User: The target is 4-hydroxy-3-methylbut-2-enyl diphosphate reductase from the Terrabacteria group.

Target sequence: MIVEDIRPRGFCKGVHFAIEKVKEVLKSDAYPKPVYVLGFIVHNKYVVDELSELGAITLDDKNKSRLELVDEIDSGTIVISAHGTPIDVIDKIKNKNITLVDATCQDVYTTHDLIKAYLKNSYNVIYIGKKNHPETNASLSLGDHVYLLENPEDVEDLKIKEPIFVTNQTTFSIKDIFNIHQALKKKYNDIIITEEICNATRIRQNAIIKANEDADLCYIVGDPRSNNSKNLAKISENFTQTKTFLIQSLKDINVSDLKGVKKVTVSSGASTPEYLTKEVVSFLKSYASDN

Starting minibinder: NEEEKEEYIKMLKRLAKKYRKKVKEKAKENGTSEEEEKKKILKKIKIGDTSEIEKKLEGKSAEEVLEILYEKYKNELFVLVAFYVALKYLVFR

Backbone model:
């Protein structure tokens, strides 16, 4: 059995930066304790658990807003996550006696800078993203003329005036982005669609398509809450016609699925820590050697 | 460039071979026609409205189709659209 470790895979530069920033804050005496993270730093339970073991307190409650969570803390340090944070939440933090640390991904800020620039030039902005996702909420907070769009079906009923600038959530489905762009171009003439800002999903997708051209089985290592990891698994299954499992760790592998497999491939989403993917690759190589 | 074009076309051809094999396997497993299984696959991977490009491909040779699809969709963001159209008009035809 051949085992291919697909590259590029795993943490993108933005995720790596955010995690290292939290670890730096936890290790340094320059930052008042407790150290809080506002929401999940990234959508991976193993990352969140590791940071908790190092002393970070994740502020997340499905029954409370970000504003309400911030109201409950009176001192210490708060780290805002890689996904970005709405302006009103940032302002509330700054008005409290709390140290603010910014772990927002640079690609998210590049998107925000473009949105702000186009709003300043009297454009209406369409943001393609997942409703209620932290990155979406942060982008929508930039102005009253930023409008959320999730589905190509919603384009027909849009009543947004030209000129229009279009951008998207960094981890949004490439297929859905393309379909929405086509629908918008049919409806509007004076429309500017952003150039690609974050390529992490696309380069990982392309690597999977190439590696899986002769593969019998593919493992995508990632959290089922991660849109990036789910989308990679869908591409592997549907476009490469390769049996694919989205697994959180080595523990999710059933060795009976490996019987008769000539080539297995492994990739991981942009929020998946390296060691989880390495454990899967090492196990499969060990299995291939023994069988 | 020409090297990238050749590699792109080879990738499409290898994936096409995998799809032909999968259609035969699914038809046998499900007790269905190959045509029915082709329709299921195309529905799952359909991206956008391809009617305009499909009109341009009428009467074209396989080589001409691949050339047109490469030139139109060679930017990596849209490789999935080129593959859908190639599968529909060159492989599953």
């Amino acid at each position: 059995m051949i085992v291919e470790d697909i590259r590029p895979r795993g943490f993108c530069k933005g995720v790596h930066f955010a995690i290292e920033k939290v670890k730096e804050v936890l290790k340094s005496d320059a930052y008042p304790k407790p150290v809080y993270v506002l929401g999940f730093i990234v959508h991976n339970k193993y990352v969140v658990d590791e940071l908790s073991e190092l002393g970070a307190i994740t502020l997340d409650d499905k029954n409370k807003s970000r504003l309400e969570l911030v109201d409950e803390i009176d001192s210490g340090t708060i780290v805002i996550s890689a996904h970005g944070t709405p302006i009103d939440v940032i302002d509330k933090i700054k008005n409290k006696n709390i140290t603010l640390v910014d772990a927002t991904c640079q690609d998210v800020y590049t998107t925000h800078d473009l949105i702000k620039a186009y709003l300043k030039n009297s454009y209406n902005v369409i943001y393609i993203g997942k409703k209620n996702h932290p990155e979406t909420n942060a982008s929508l907070s930039l102005g009253d003329h930023v409008y959320l769009l999730e589905n190509p079906e919603d384009v027909e009923d849009l009543k947004i005036k030209e000129p229009i600038f279009v951008t998207n959530q960094t981890t949004f489905s490439i297929k859905d982005i393309f379909n929405i762009h086509q629908a918008l171009k049919k409806k509007y003439n004076d429309i500017i669609i952003t150039e690609e800002i974050c390529n992490a999903t696309r380069i990982r997708q392309n690597a999977i398509i190439k590696a899986n051209e002769d593969a019998d089985l593919c493992y995508i290592v990632g959290d089922p809450r991660s849109n990036n990891s789910k989308n990679l698994a869908k591409i592997s299954e549907n476009f490469t016609q390769t049996k694919t499992f989205l697994i959180q760790s080595l523990k999710d592998i059933n060795v009976s699925d490996l019987k008769g497999v000539k080539k297995v491939t492994v990739s991981s989403g942009a929020s998946t820590p390296e060691y989880l993917t390495k454990e899967v690759v090492s196990f499969l190589k060990s299995y291939a050697s023994d069988n | 460039n020409e090297e990238e074009k050749e590699e792109y076309i080879k990738m499409l051809k290898r994936l096409a071979k995998k799809y032909r094999k999968k259609v035969k396997e699914k038809a046998k497993e499900n007790g269905t026609s190959e045509e029915e299984e082709k329709k299921k696959i195309l529905k799952k991977i359909k991206i956008g409205d391809t009617s305009e490009i499909e009109k341009k491909l009428e009467g074209k040779s396989a080589e001409e189709v691949l050339e047109i699809l490469y030139e139109k969709y060679k930017n990596e963001l849209f490789v999935l659209v080129a593959f859908y159209v190639a599968l529909k008009y060159l492989v599953f035809r």

Expert: All structures and binding changes here are computational predictions, not experimental observations.

User: What does the binder mutation V79->L do?

Expert: V79->L is predicted to be advantageous. On binder helix 5, valine only grazes target N206, whereas leucine rests against both N206 and I209, probably thanks to its longer reach. This mutant becomes the parent sequence.

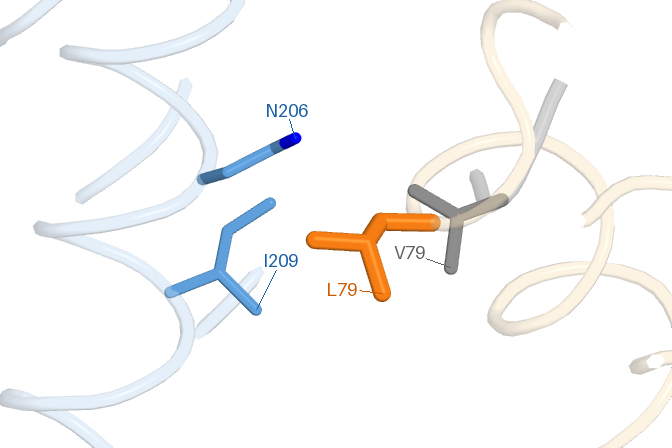
V79->L beside target N206 and I209, with the old side chain gray, the new one orange and target residues blue. Dashes in these pictures mark polar contacts in a single prediction; the text counts only contacts that most of the models share.

User: What about I47->R with L77->P?

Expert: The pair is predicted to be severely damaging and is dropped. In the parent's loops, I47 lies against target F178 and F239, and L77 brushes target I174. The mutant has no reliable pose. Placing a charge against aromatic rings may be costly, but this pair cannot separate the two mutations.

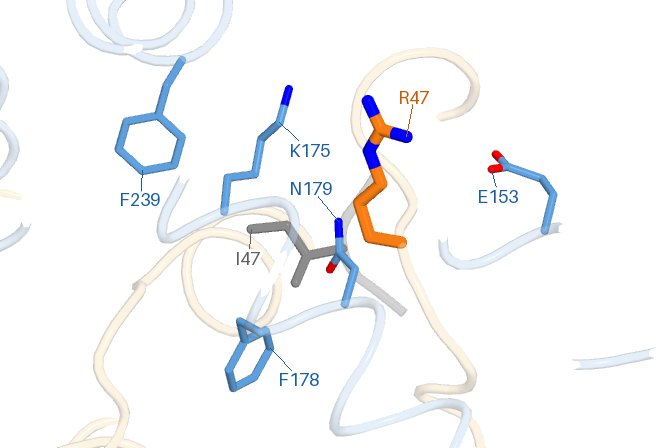
I47->R near target K175, F178, N179 and F239.

User: And K22->R with I45->F?

Expert: These are predicted to be damaging, so the parent sequence stays. On binder helix 1, arginine keeps lysine's contact with target Q241. On helix 2, I45 meets target N238 and F239, while phenylalanine retains only F239, and neighboring binder K44 loses its backbone hydrogen bond to target K175. The ring may fit poorly, though neither mutation is isolated.

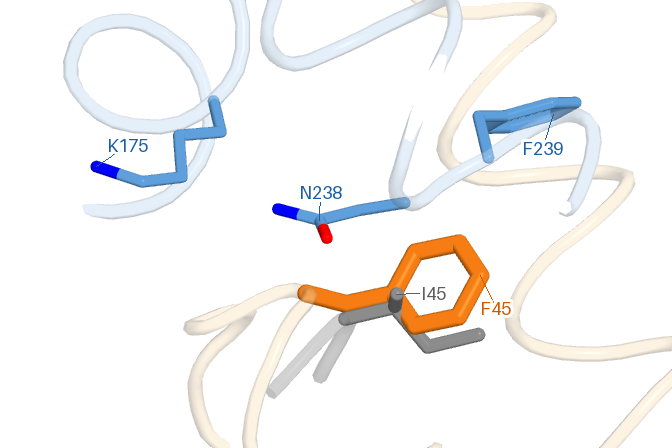
I45->F near target K175, N238 and F239.

User: How does K38->R fare?

Expert: It is predicted to be tolerated, with essentially no change, and is not carried forward. Neither side chain at this helix 2 position touches the target steadily, and both are positive, which may explain the indifference.

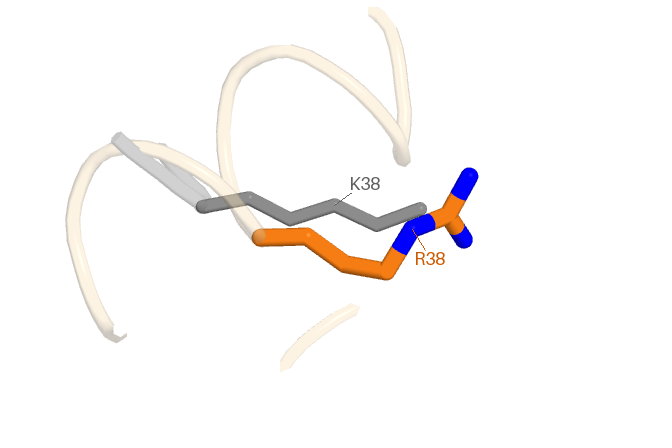
K38->R, with no target residue close enough to show.

User: What happens with K22->H and I45->K?

Expert: The prediction is a strongly damaging effect, leaving the parent sequence in place. Binder K22 normally meets target Q241, and I45 meets target N238 and F239, but this mutant cannot be placed with confidence. A charged lysine plausibly suits F239 poorly, although the histidine may contribute.

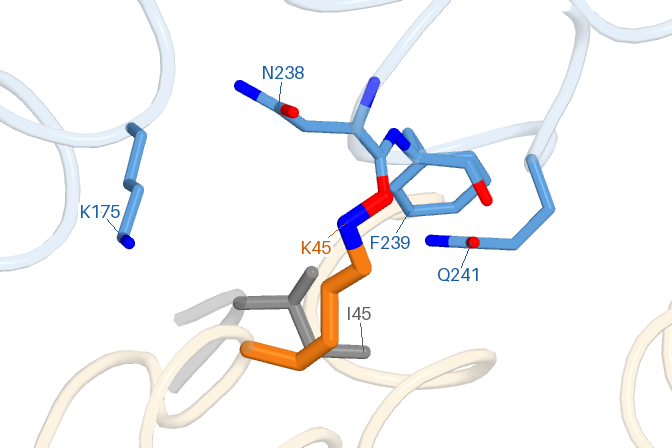
I45->K near target K175, N238, F239 and Q241.

User: And I47->K alone?

Expert: I47->K is predicted to be severely damaging and is discarded. Isoleucine's packing against target F178 and F239 gives way to no dependable pose. This single change suggests that the aromatic patch needs a nonpolar partner, and that I47->R could have sufficed for the earlier loss.

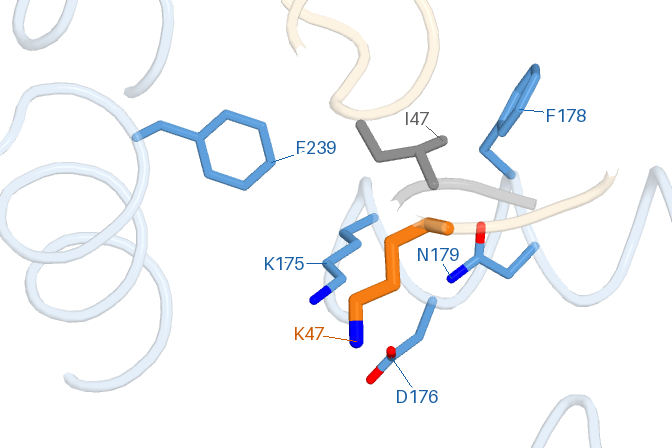
I47->K laid onto the parent's pose, near target K175, F178, N179 and F239.

User: What about Y19->T with L80->V?

Expert: Together they are predicted to be highly advantageous, and both enter the parent sequence. On helix 1, threonine keeps tyrosine's contact with target Q241 but gives up packing against F239 and hydrogen bonds to the N238 and F239 backbones. On helix 5, valine retains target F239 and loses I235. Those losses do not explain the gain. Binder F78 newly reaches target I174 and I177, so the smaller side chains may let the binder settle differently, but neither can be credited alone.

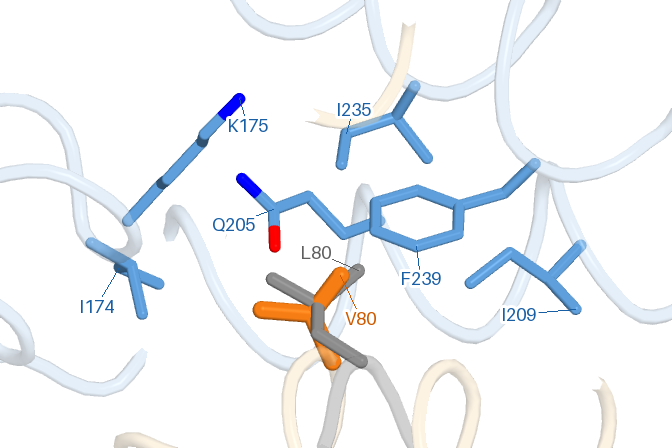
L80->V near target I174, I209, I235 and F239.

User: How do K18->H and G48->E fare?

Expert: This mutant is predicted to be very damaging and is set aside. From helix 1, the parent's K18 hydrogen-bonds to target T242 and the backbones of N212, A215 and T240, while the backbone of loop residue G48 bonds to target N179. No convincing pose remains. Histidine probably cannot reproduce lysine's network, and glutamate may strain or crowd the loop; either could be responsible.

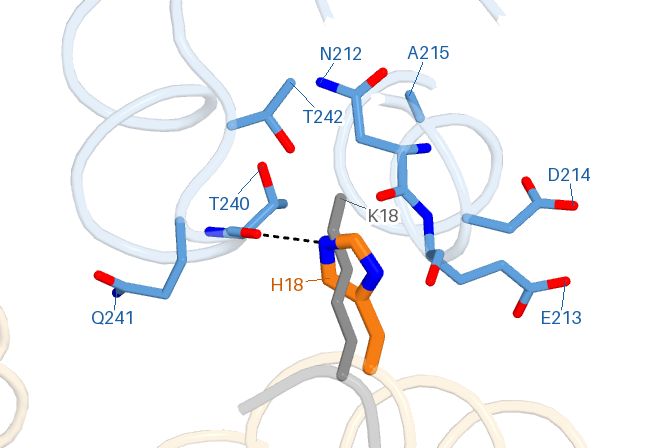
K18->H near target N212, A215, T240 and T242.

User: What does N75->Q do?

Expert: It is predicted to be damaging, so N75 stays. This loop asparagine skims target E196, whereas glutamine makes no lasting contact. Binder F78 loses target I177, but other contacts form, leaving the cause unclear.

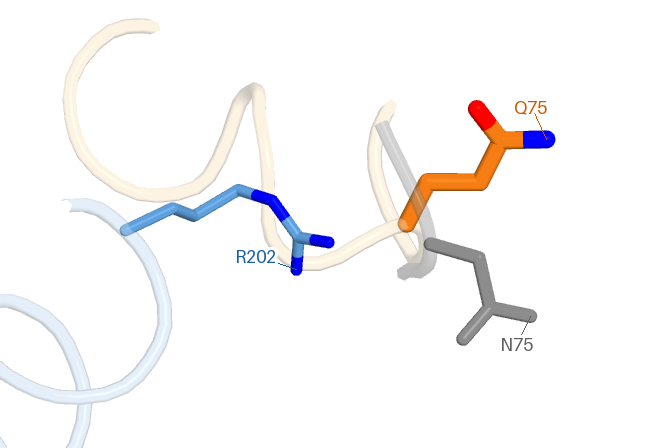
N75->Q near target R202.

User: And F83->I?

Expert: An advantageous effect is predicted, and I83 joins the parent sequence. On helix 5, phenylalanine contacts target I209, while isoleucine contacts both I209 and F239. The compact, branched side chain may fit this hydrophobic surface more closely.

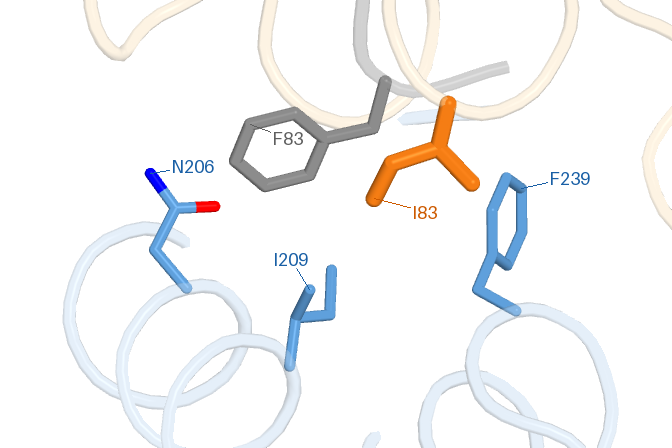
F83->I near target N206, I209 and F239.

User: What about L77->P with F78->W?

Expert: The combination is predicted to be advantageous, and both loop mutations are kept. Proline preserves leucine's packing against target R202 and adds a backbone hydrogen bond to N206. Where phenylalanine meets target F178, tryptophan spans I174, F178, T201, R202 and Q205. Binder L79 also gains contact with target K210 and a backbone hydrogen bond to N206.

The larger ring may fill space between target helices while proline steadies the loop, though their shares are unknown. Proline's acceptance here further implicates I47->R in the earlier pairing.

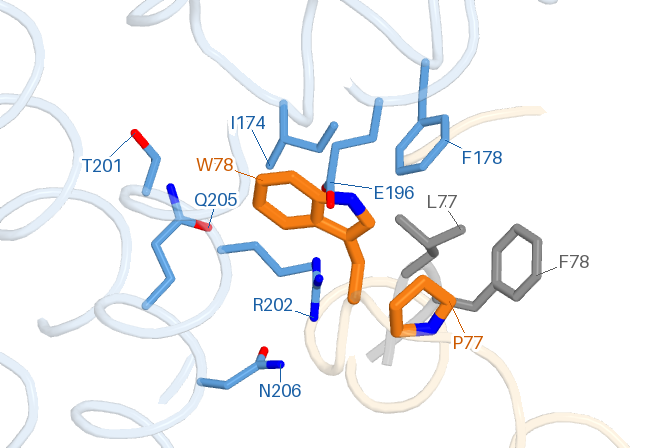
F78->W and L77->P near target I174, F178, T201, R202, Q205 and N206.

User: How about K22->I with L79->F?

Expert: They are predicted to be damaging, and neither is kept. Isoleucine still touches target Q241. Phenylalanine keeps packing against target N206 and I209 but loses K210 and the backbone hydrogen bond to N206, while binder V80 loses target I235. The bulky ring may displace helix 5, although K22->I could also matter.

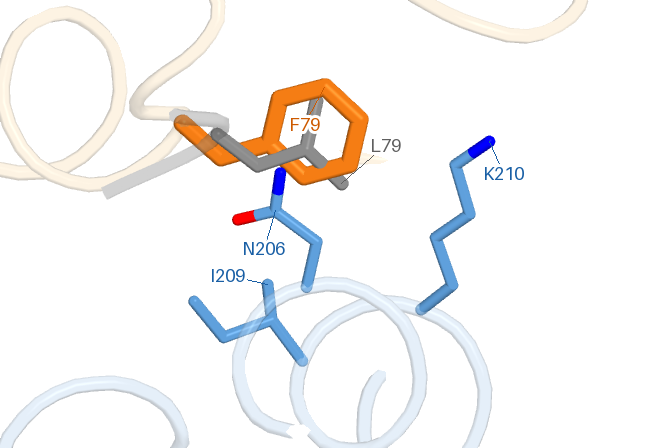
L79->F near target N206, I209 and K210.

User: What do K10->A and L15->V do?

Expert: This helix 1 pair is predicted to be tolerated, with no clear difference, so the parent sequence stands. Binder position 10 goes from no steady contact to brushing target E213. Valine keeps leucine's contact with E213 but loses target T240, and binder R14 loses its salt bridge to target D214. Those contacts appear dispensable in this setting.

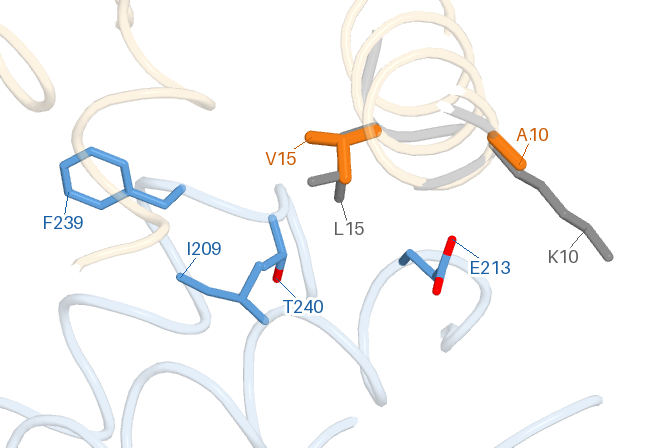
L15->V and K10->A near target I209, E213, F239 and T240.

User: And R14->K with I47->L?

Expert: Predicted binding is about level, so the pair is tolerated but not adopted. On helix 1, lysine preserves arginine's salt bridges to target E213 and D214. Leucine, like isoleucine, nestles against target K175, F178 and F239. Conserving the charge at one site and the hydrophobicity at the other seems sufficient.

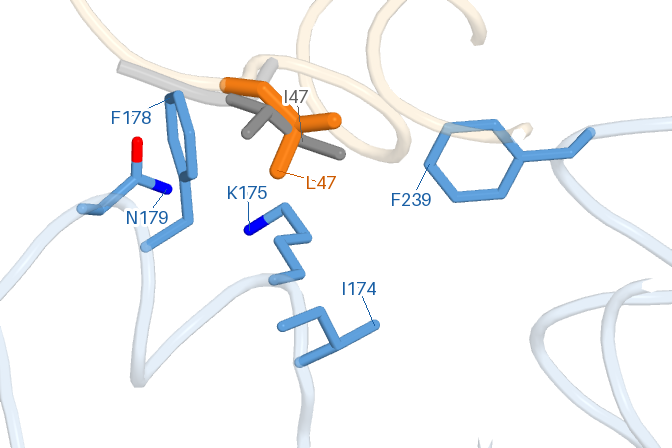
I47->L near target K175, F178 and F239.

User: What about K22->T with D49->L?

Expert: This mutant is predicted to be damaging and is not retained. Threonine maintains contact with target Q241, while leucine loses the loop aspartate's faint contacts with target Q182 and K186. Elsewhere, binder I47 loses target F239, and the bonds from binder R14 and P77 to target D214 and N206 disappear. That suggests a wider shift, attributable to neither mutation alone.

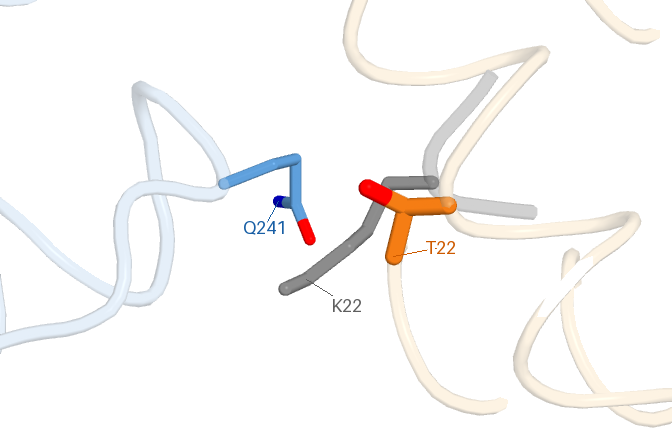
K22->T beside target Q241.

User: Which design comes out best, and what does this target want?

Expert: The best carries Y19->T, L77->P, F78->W, V79->L, L80->V and F83->I, together predicted to be highly advantageous over the start.

Its sequence: NEEEKEEYIKMLKRLAKKTRKKVKEKAKENGTSEEEEKKKILKKIKIGDTSEIEKKLEGKSAEEVLEILYEKYKNEPWLVVAIYVALKYLVFR

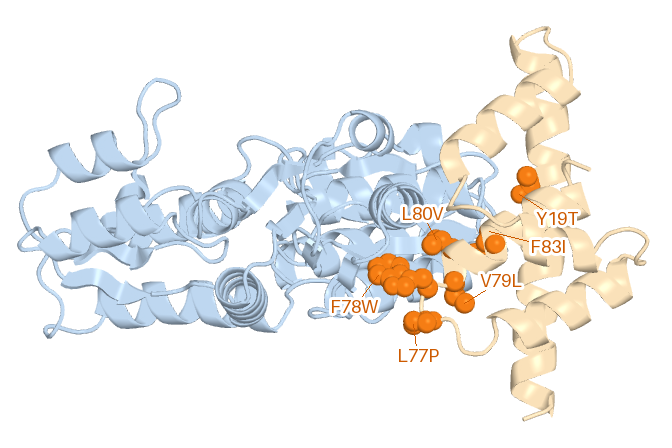
The final complex, with the target pale blue, the binder pale orange and side chains that differ from the start as orange spheres.

The predictions favor nonpolar coverage of target F178, I209 and F239. On the binder, that means isoleucine at 45, isoleucine or leucine at 47, and moderately sized aliphatic residues at 79, 80 and 83. They also favor P77 paired with a broad W78 ring, and T19 paired with V80.

Around this core, the favored design keeps binder K18 for hydrogen bonds to the target backbone, a positive residue at 14 facing target E213 and D214, and G48 bonding to target N179.

The predictions argue most clearly against a positive charge at binder position 47, and also against glutamine at 75. Lysine or phenylalanine at 45, phenylalanine at 79, and replacements of K18, K22, G48 or D49 look unfavorable too, though that evidence comes only from paired mutations.